The starting design is a 122-residue nanobody, and it has no reliably predicted position on its target, the toxin CcdB from Burkholderiales genera incertae sedis. Every structure and outcome here is computed, with each verdict resting on a modelled interface and none on an experiment.

Target sequence: MARYDVYANPSVRERPHTPFLLDVQNDFIDAIGSRVVIPLRSAADFGPPALRLNPVIEVDGLEYVLDTAALGAIVRSELRQPLANLRIHQPLIAEALDALFGAY

Starting nanobody: QVQLVESGGGSVQAGGSLRLSCAASGSLFGIEKVGWYRQAPGKQRELVAAITNGGSPGYADFVKGRFTISRDNAKNTVYLQMNSLKPEDTAVYYCKALEIITGGKLQIYPYWGQGTQVTVSS

Structure prediction before any mutation:
């Protein structure tokens, strides 16, 4: 598992509105039992996005909304095989994290 | 609606350079992301490079260091400068723009160009 890996949401109840989780944890932080993830939301269910904070990101040809302010930790054992890696979209993801945390 | 036209493709020998252009018929304002994709015969289309509205570029690992994506908002155009070309870069190159409309229900409209052929001979 690596930063920018995309996982299916292990919560079946959440999958209709939150199909995926995006790993944003630094790869050097590998000894802890959790990963910091951000939900990727179905666009149809997402309210008005803040453009820098909530970028639209493509996963397997479909568009999803990065719900950056909903970031949280998940136990590593709940994450299965990654479905994709979004490193090519790193500039959008970095801008979203900067918007969340106020980087200058 | 937004209409995209690619140009700048052609044939070049290995080690050569080409500059692709993606001209938009509408304003690129409100276009959150513009990307270059490529598709070789019998292969899936793959993302090559993308640029944000703010001008921050991202590249696939296989093209890092050889290609540069940029945008010129005054000309409503996104460029892909392709250097040190290899035969493996032979493909049809497509431009994709993503229009995102907010202010109510979120609306997402992808636009694709028709493609431009790049052929790199050894």

Residues are numbered sequentially along each chain, not by an antibody scheme. Every swap is in the nanobody, and each mutant is made from the running best and compared with it. Swaps made together share one outcome.

The first mutant combines Tyr59→Leu in CDR2 with Lys96→Asn in CDR3, and predicted binding is reduced. It trades a ring for an aliphatic side chain and removes a positive charge. Neither design settles on the target, so contacts cannot explain the difference. The starting design remains the running best.

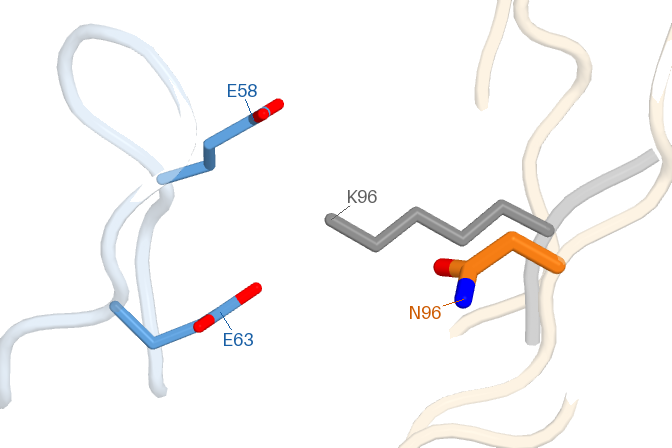
Lys96→Asn with target Glu58 and Glu63, showing the old side chain in gray, the new one in orange and the target's residues in blue. Each close-up shows one of several predicted models, with close polar atoms joined by dashes; the text counts only contacts that most of the models share.

With Glu32→Gln and Lys33→Arg, both in CDR1, predicted affinity rises. A well-defined pose appears, in which Arg33 hydrogen-bonds to the backbone of target Val56 and forms a salt bridge with target Glu63. Gln32 has no consistent partner, though shedding a negative charge may help near an acidic surface. This mutant becomes the running best.

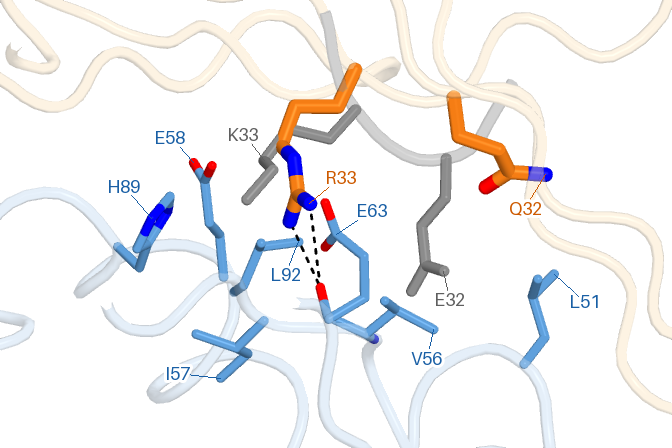
Lys33→Arg and Glu32→Gln, with target residues including Val56, Glu58 and Glu63.

Lys96→Ile with Leu98→Val in CDR3 is computed to be strongly unfavorable. In the running best, Lys96 makes salt bridges with target Glu58 and Glu63, and Leu98 rests against that same Glu63. The mutant cannot be placed reliably. Isoleucine cannot pair with a carboxylate and valine has less reach than leucine, so either could be responsible. Both are discarded.

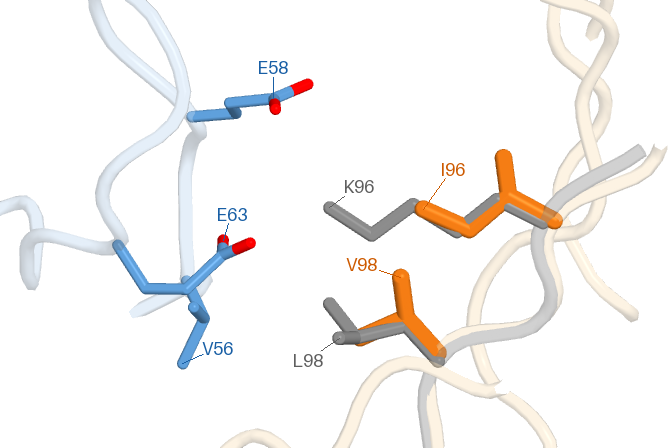
Lys96→Ile and Leu98→Val laid onto the earlier design's pose, with target Val56, Glu58 and Glu63.

Thr102→Ala and Pro110→Asn, also in CDR3, are predicted to boost binding. Alanine packs against target Pro49 as threonine did, so that contact needs no hydroxyl. Pro110 had no regular partner, whereas Asn110 hydrogen-bonds to target Glu63, which loses its salt bridge to the nanobody's Lys96. The new hydrogen bond is a plausible source of the gain. Both swaps are carried forward.

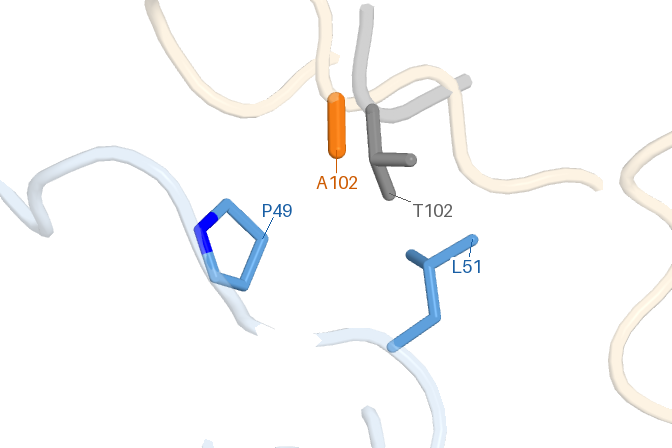
Thr102→Ala with target Pro49 and Leu51.

Predicted affinity falls sharply for Pro57→Phe in CDR2 together with Leu98→Asn in CDR3. Pro57 only brushed target Pro91, while Leu98 now packs against Val56, on a strand of the target. The mutant has no dependable pose. A polar amide is probably a poor partner for valine, although the bulky new ring may also interfere. Neither swap is kept.

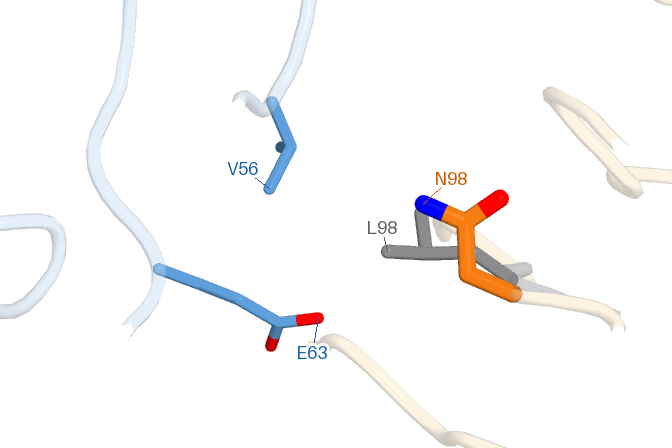
Leu98→Asn with target Val56 and Glu63.

The CDR2 pair Thr52→Leu and Tyr59→Val leaves predicted binding essentially unchanged. Leucine preserves threonine's packing on Pro91 and Leu92 of a target helix but cannot hydrogen-bond to Glu95 there. Position 59 grazes target Ile88 either way. CDR1 also loses packing on target Pro55, His89 and Leu92. The contacts do not show what offsets these losses, and the running best stands.

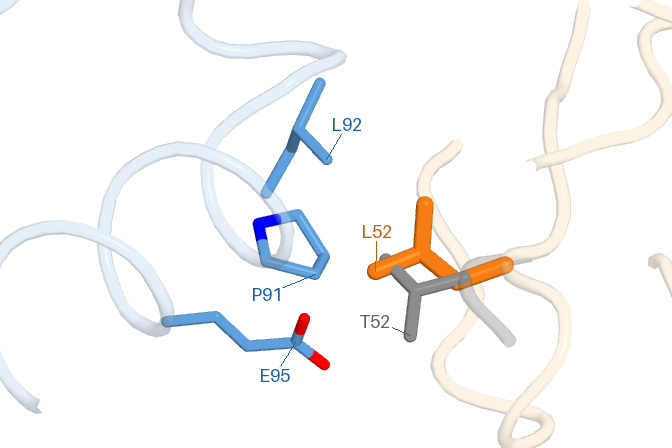
Thr52→Leu with target Pro91, Leu92 and Glu95.

Arg33→Pro in CDR1 with Ile100→Phe in CDR3 is predicted to diminish binding greatly. Arg33 had bonded to the backbone of target Val56 and lain against target His89 and Leu92, while Ile100 sat on target Leu51 and Val56. No clear pose survives. Proline may distort CDR1, and phenylalanine may be too large for its hydrophobic site. Both are dropped.

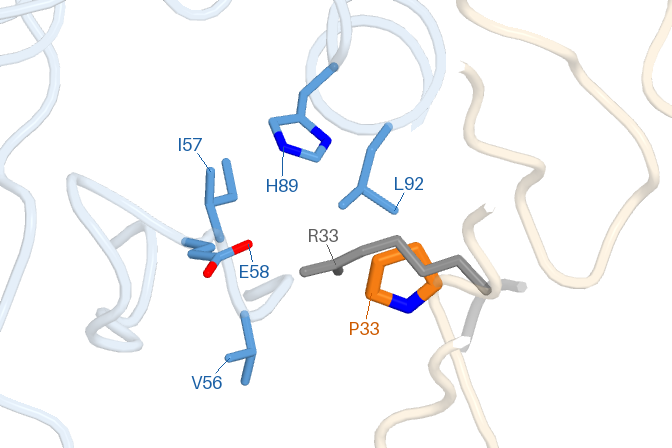
Arg33→Pro with target residues including Val56, His89 and Leu92.

For Pro57→Ser in CDR2 and Leu106→Phe in CDR3, predicted binding is reduced. Serine keeps proline's marginal contact with target Pro91. Leu106 packed on target Ala43 and Pro49, whereas phenylalanine leaves Ala43 and reaches target Val56 and Val65 as well as Pro49. Touching more hydrophobic surface does not guarantee a gain, and the loss of proline's rigidity may matter too. The running best is retained.

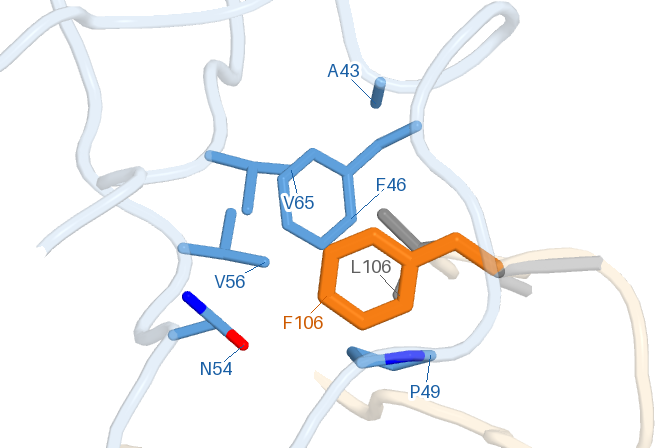
Leu106→Phe with target residues including Ala43, Pro49, Val56 and Val65.

The CDR3 swaps Gly104→Arg and Leu106→Pro are computed to be favorable. Like the glycine, Arg104 only skims the target loop at Gly47 and Pro48, now brushing Phe46 too. Pro106 keeps target Pro49 and exchanges target Ala43 for Phe46. Proline packs well against aromatic rings and restrains the backbone, and either property could help. This is the new running best.

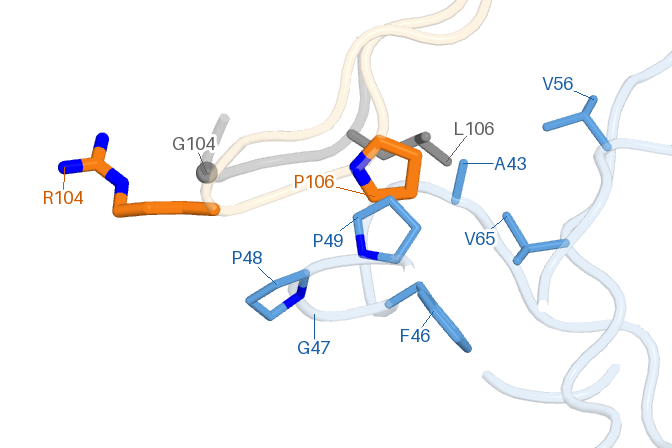
Leu106→Pro and Gly104→Arg, with target residues including Phe46, Gly47, Pro48 and Pro49.

Predicted binding is improved by Arg33→Thr in CDR1 with Ile100→Val in CDR3. Threonine gives up arginine's hydrogen bond to target Val56 and its packing on target His89, keeping just a light touch on target Leu92. Valine covers target Leu51 and Val56 as isoleucine did. The contacts do not explain the gain, but they show that arginine is dispensable by this stage. Both swaps are kept.

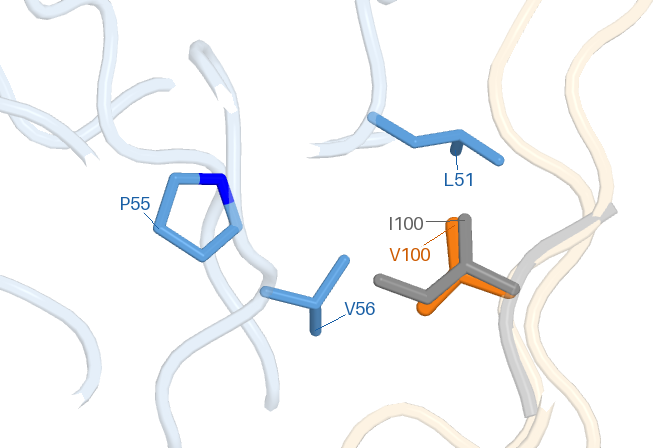
Ile100→Val with target Leu51, Pro55 and Val56.

When Gly58→Arg in CDR2 is paired with Val100→Trp in CDR3, predicted affinity falls steeply. Gly58 lay lightly against target Ile88 and Pro91, Val100 packed on target Leu51 and Val56, and the mutant has no reliable placement. Both swaps add much bulk. Each aromatic tried at 100 has accompanied a lost pose, which suggests limited room, though neither was tested alone. This pair is set aside.

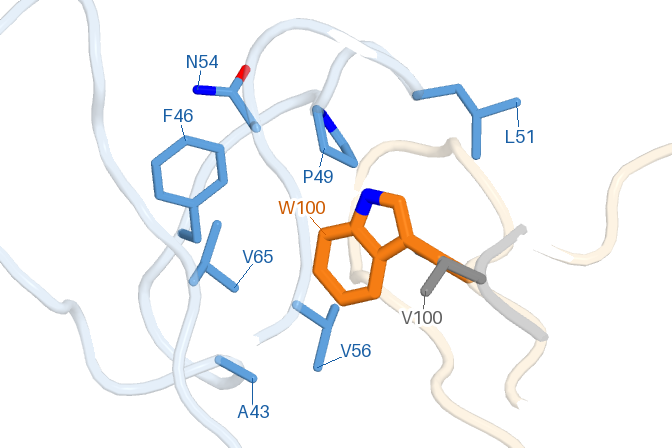
Val100→Trp with target residues including Pro49, Leu51 and Val56.

Three CDR2 swaps, Gly54→Arg, Ser56→Asn and Tyr59→Thr, are predicted to boost binding. Gly54 had no stable contact, but Arg54 lies against target Glu95, albeit near the like charge of target Arg52. Ser56 packed on target Pro91, whereas Asn56 hydrogen-bonds to Glu95. Position 59 still just grazes target Ile88. Fuller engagement of the glutamate probably outweighs any repulsion, and all three enter the running best.

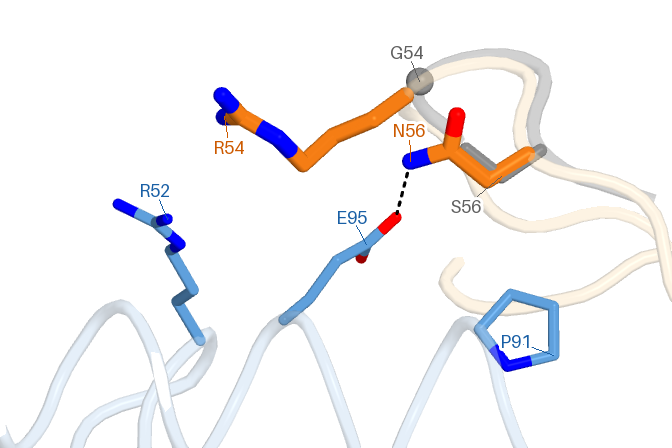
Ser56→Asn and Gly54→Arg, with target Arg52, Pro91 and Glu95.

Thr52→Asn in CDR2 with Ile108→Arg in CDR3 is computed to be highly unfavorable. Asn52 keeps the hydrogen bond to target Glu95 and the contact with Leu92, but no longer packs on Pro91 or Glu95. Arg108 stays on target Val56 and replaces packing on target Glu63 with a salt bridge.

Elsewhere, the nanobody's Arg54 gains a salt bridge to Glu95 and its Asn56 meets Pro91, while its Ala102 and Pro106 lose target Pro49 and Phe46, respectively. The new charge pairs apparently cannot make up for the lost packing. The mutant is not kept.

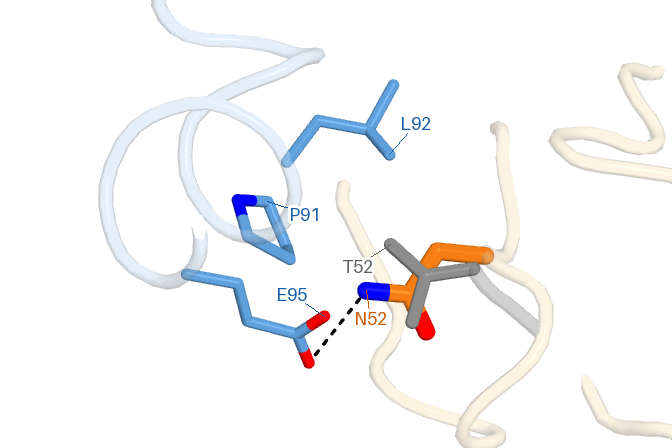
Thr52→Asn with target Pro91, Leu92 and Glu95.

Asn53→Ser and Thr59→Tyr in CDR2, with Pro106→Leu in CDR3, are predicted to diminish binding. Position 53 has no lasting contact in either form, and 59 stays at the edge of target Ile88. Leu106 keeps target Pro49 but returns from target Phe46 to Ala43. This fits a preference for proline at 106 without isolating it. The running best holds.

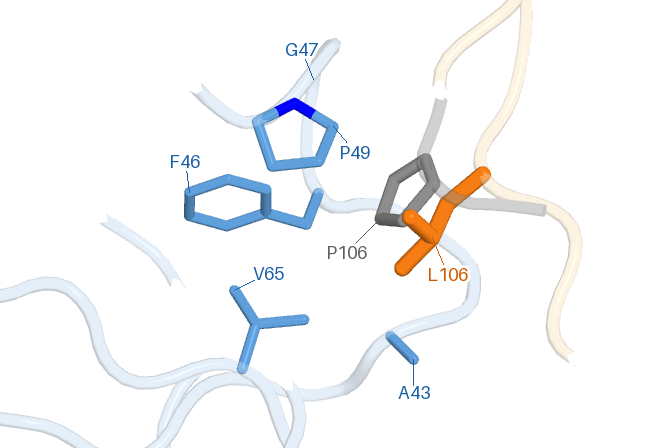
Pro106→Leu with target residues including Ala43, Phe46 and Pro49.

Predicted affinity falls with Pro57→Ala in CDR2 plus Lys96→Glu and Ile108→Val in CDR3. Alanine brushes target Pro91 as proline did. The charge reversal at 96 removes the salt bridge to target Glu58 and puts an acid near target Glu63, a likely penalty. The shorter Val108 holds target Val56 but loses Glu63.

The nanobody's Gln32 also stops packing on Val56. Its Arg54 and Pro106 gain contacts with target Arg52 and Val65, respectively, which do not appear to compensate. None of these swaps is carried forward.

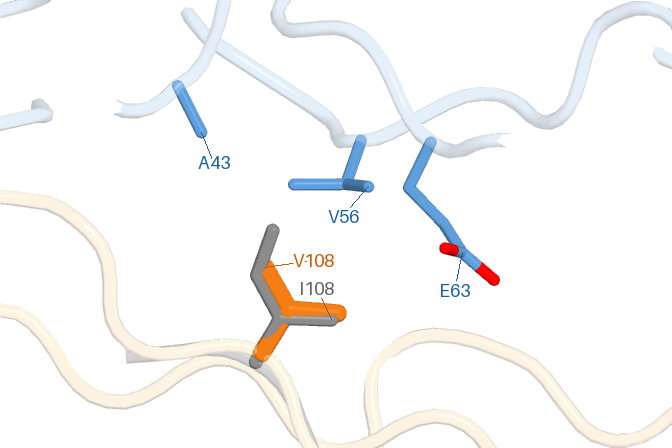
Ile108→Val with target Ala43, Val56 and Glu63.

With Thr33→Ile in CDR1 and Lys105→Arg in CDR3, predicted binding is reduced. Isoleucine turns a glancing contact with target Leu92 into real packing. Lys105 skimmed target Ala44, Phe46, Gly47 and Pro49, whereas Arg105 hydrogen-bonds to the Ala44 backbone. Both look like gains, so the contacts leave this result unexplained. The running best is unchanged.

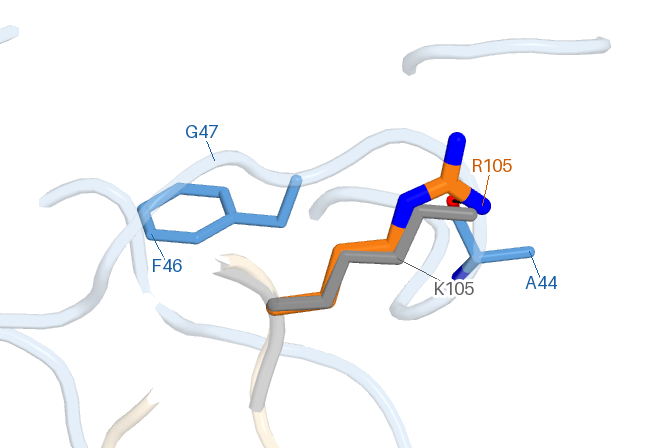
Lys105→Arg with target Ala44, Phe46 and Gly47.

Ile108→Pro with Asn110→Asp in CDR3 is predicted to diminish binding severely. Ile108 had packed on target Val56 and Glu63, and Asn110 had hydrogen-bonded to that glutamate. The mutant finds no convincing pose. Aspartate replaces a hydrogen-bond donor with a charge that should repel Glu63, and proline may bend the backbone away from the target strand. Both swaps are discarded.

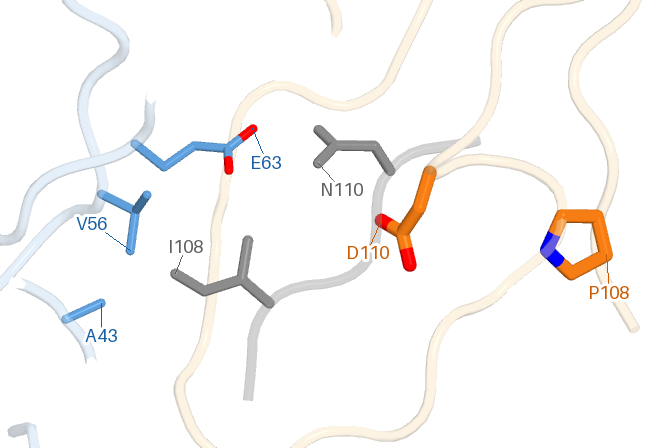
Ile108→Pro and Asn110→Asp laid onto the earlier design's pose, with target Ala43, Val56 and Glu63.

Arg54→Lys in CDR2 with Ala102→Ile in CDR3 is computed to be unfavorable. Lysine still lies on target Glu95 and now packs against the positively charged target Arg52. Ile102 touches target Pro49 and Leu51 as alanine did, but the nanobody's Val100 loses Leu51. Closer like charges or crowding by isoleucine could explain the result. Neither swap is kept.

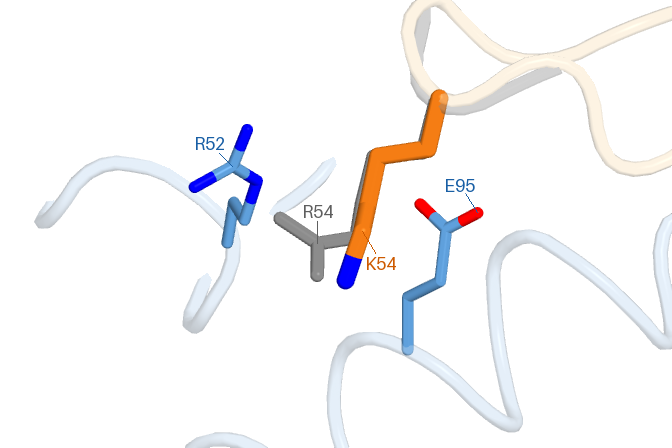
Arg54→Lys with target Arg52 and Glu95.

The best design overall is the one completed by Gly54→Arg, Ser56→Asn and Tyr59→Thr. It also carries Glu32→Gln, Lys33→Thr (by way of arginine), Ile100→Val, Thr102→Ala, Gly104→Arg, Leu106→Pro and Pro110→Asn. Its modelled interface is well defined, and predicted binding is greatly improved over the start.

Final nanobody: QVQLVESGGGSVQAGGSLRLSCAASGSLFGIQTVGWYRQAPGKQRELVAAITNRGNPGTADFVKGRFTISRDNAKNTVYLQMNSLKPEDTAVYYCKALEVIAGRKPQIYNYWGQGTQVTVSS

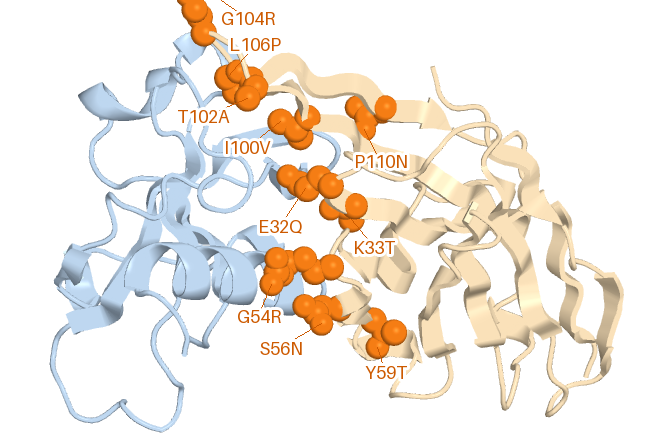
The whole final complex, with the target in pale blue, the nanobody in pale orange and side chains that differ from the start as orange spheres.

On this target, the predictions favor compact nonpolar side chains over the surface formed by its Phe46, Pro49, Leu51 and Val56. CDR3 supplies them as Leu98, Val100, Ala102, Pro106 and Ile108. In CDR1, Gln32 adds packing on target Pro55, Val56 and Leu92 and a hydrogen bond to the Val56 backbone.

The target's glutamates are best met by positive charges or hydrogen-bond donors. The nanobody's Lys96 and framework Tyr37 engage Glu58, its Asn110 engages Glu63, and its Thr52, Arg54 and Asn56 gather around Glu95, with Thr52 also packing on target Pro91 and Leu92. From the framework, Leu47 rests on target Ile88 and Asp61 pairs with target Arg87.

Although every swap was tested in company, the predictions argue against acids at nanobody positions 96 and 110, aromatics at 100 and 106, replacing Pro57 or Lys96, and shortening Leu98 or Ile108 or making them polar. They do not favor a new salt bridge or hydrogen bond that comes at the cost of packing across the target's hydrophobic surface.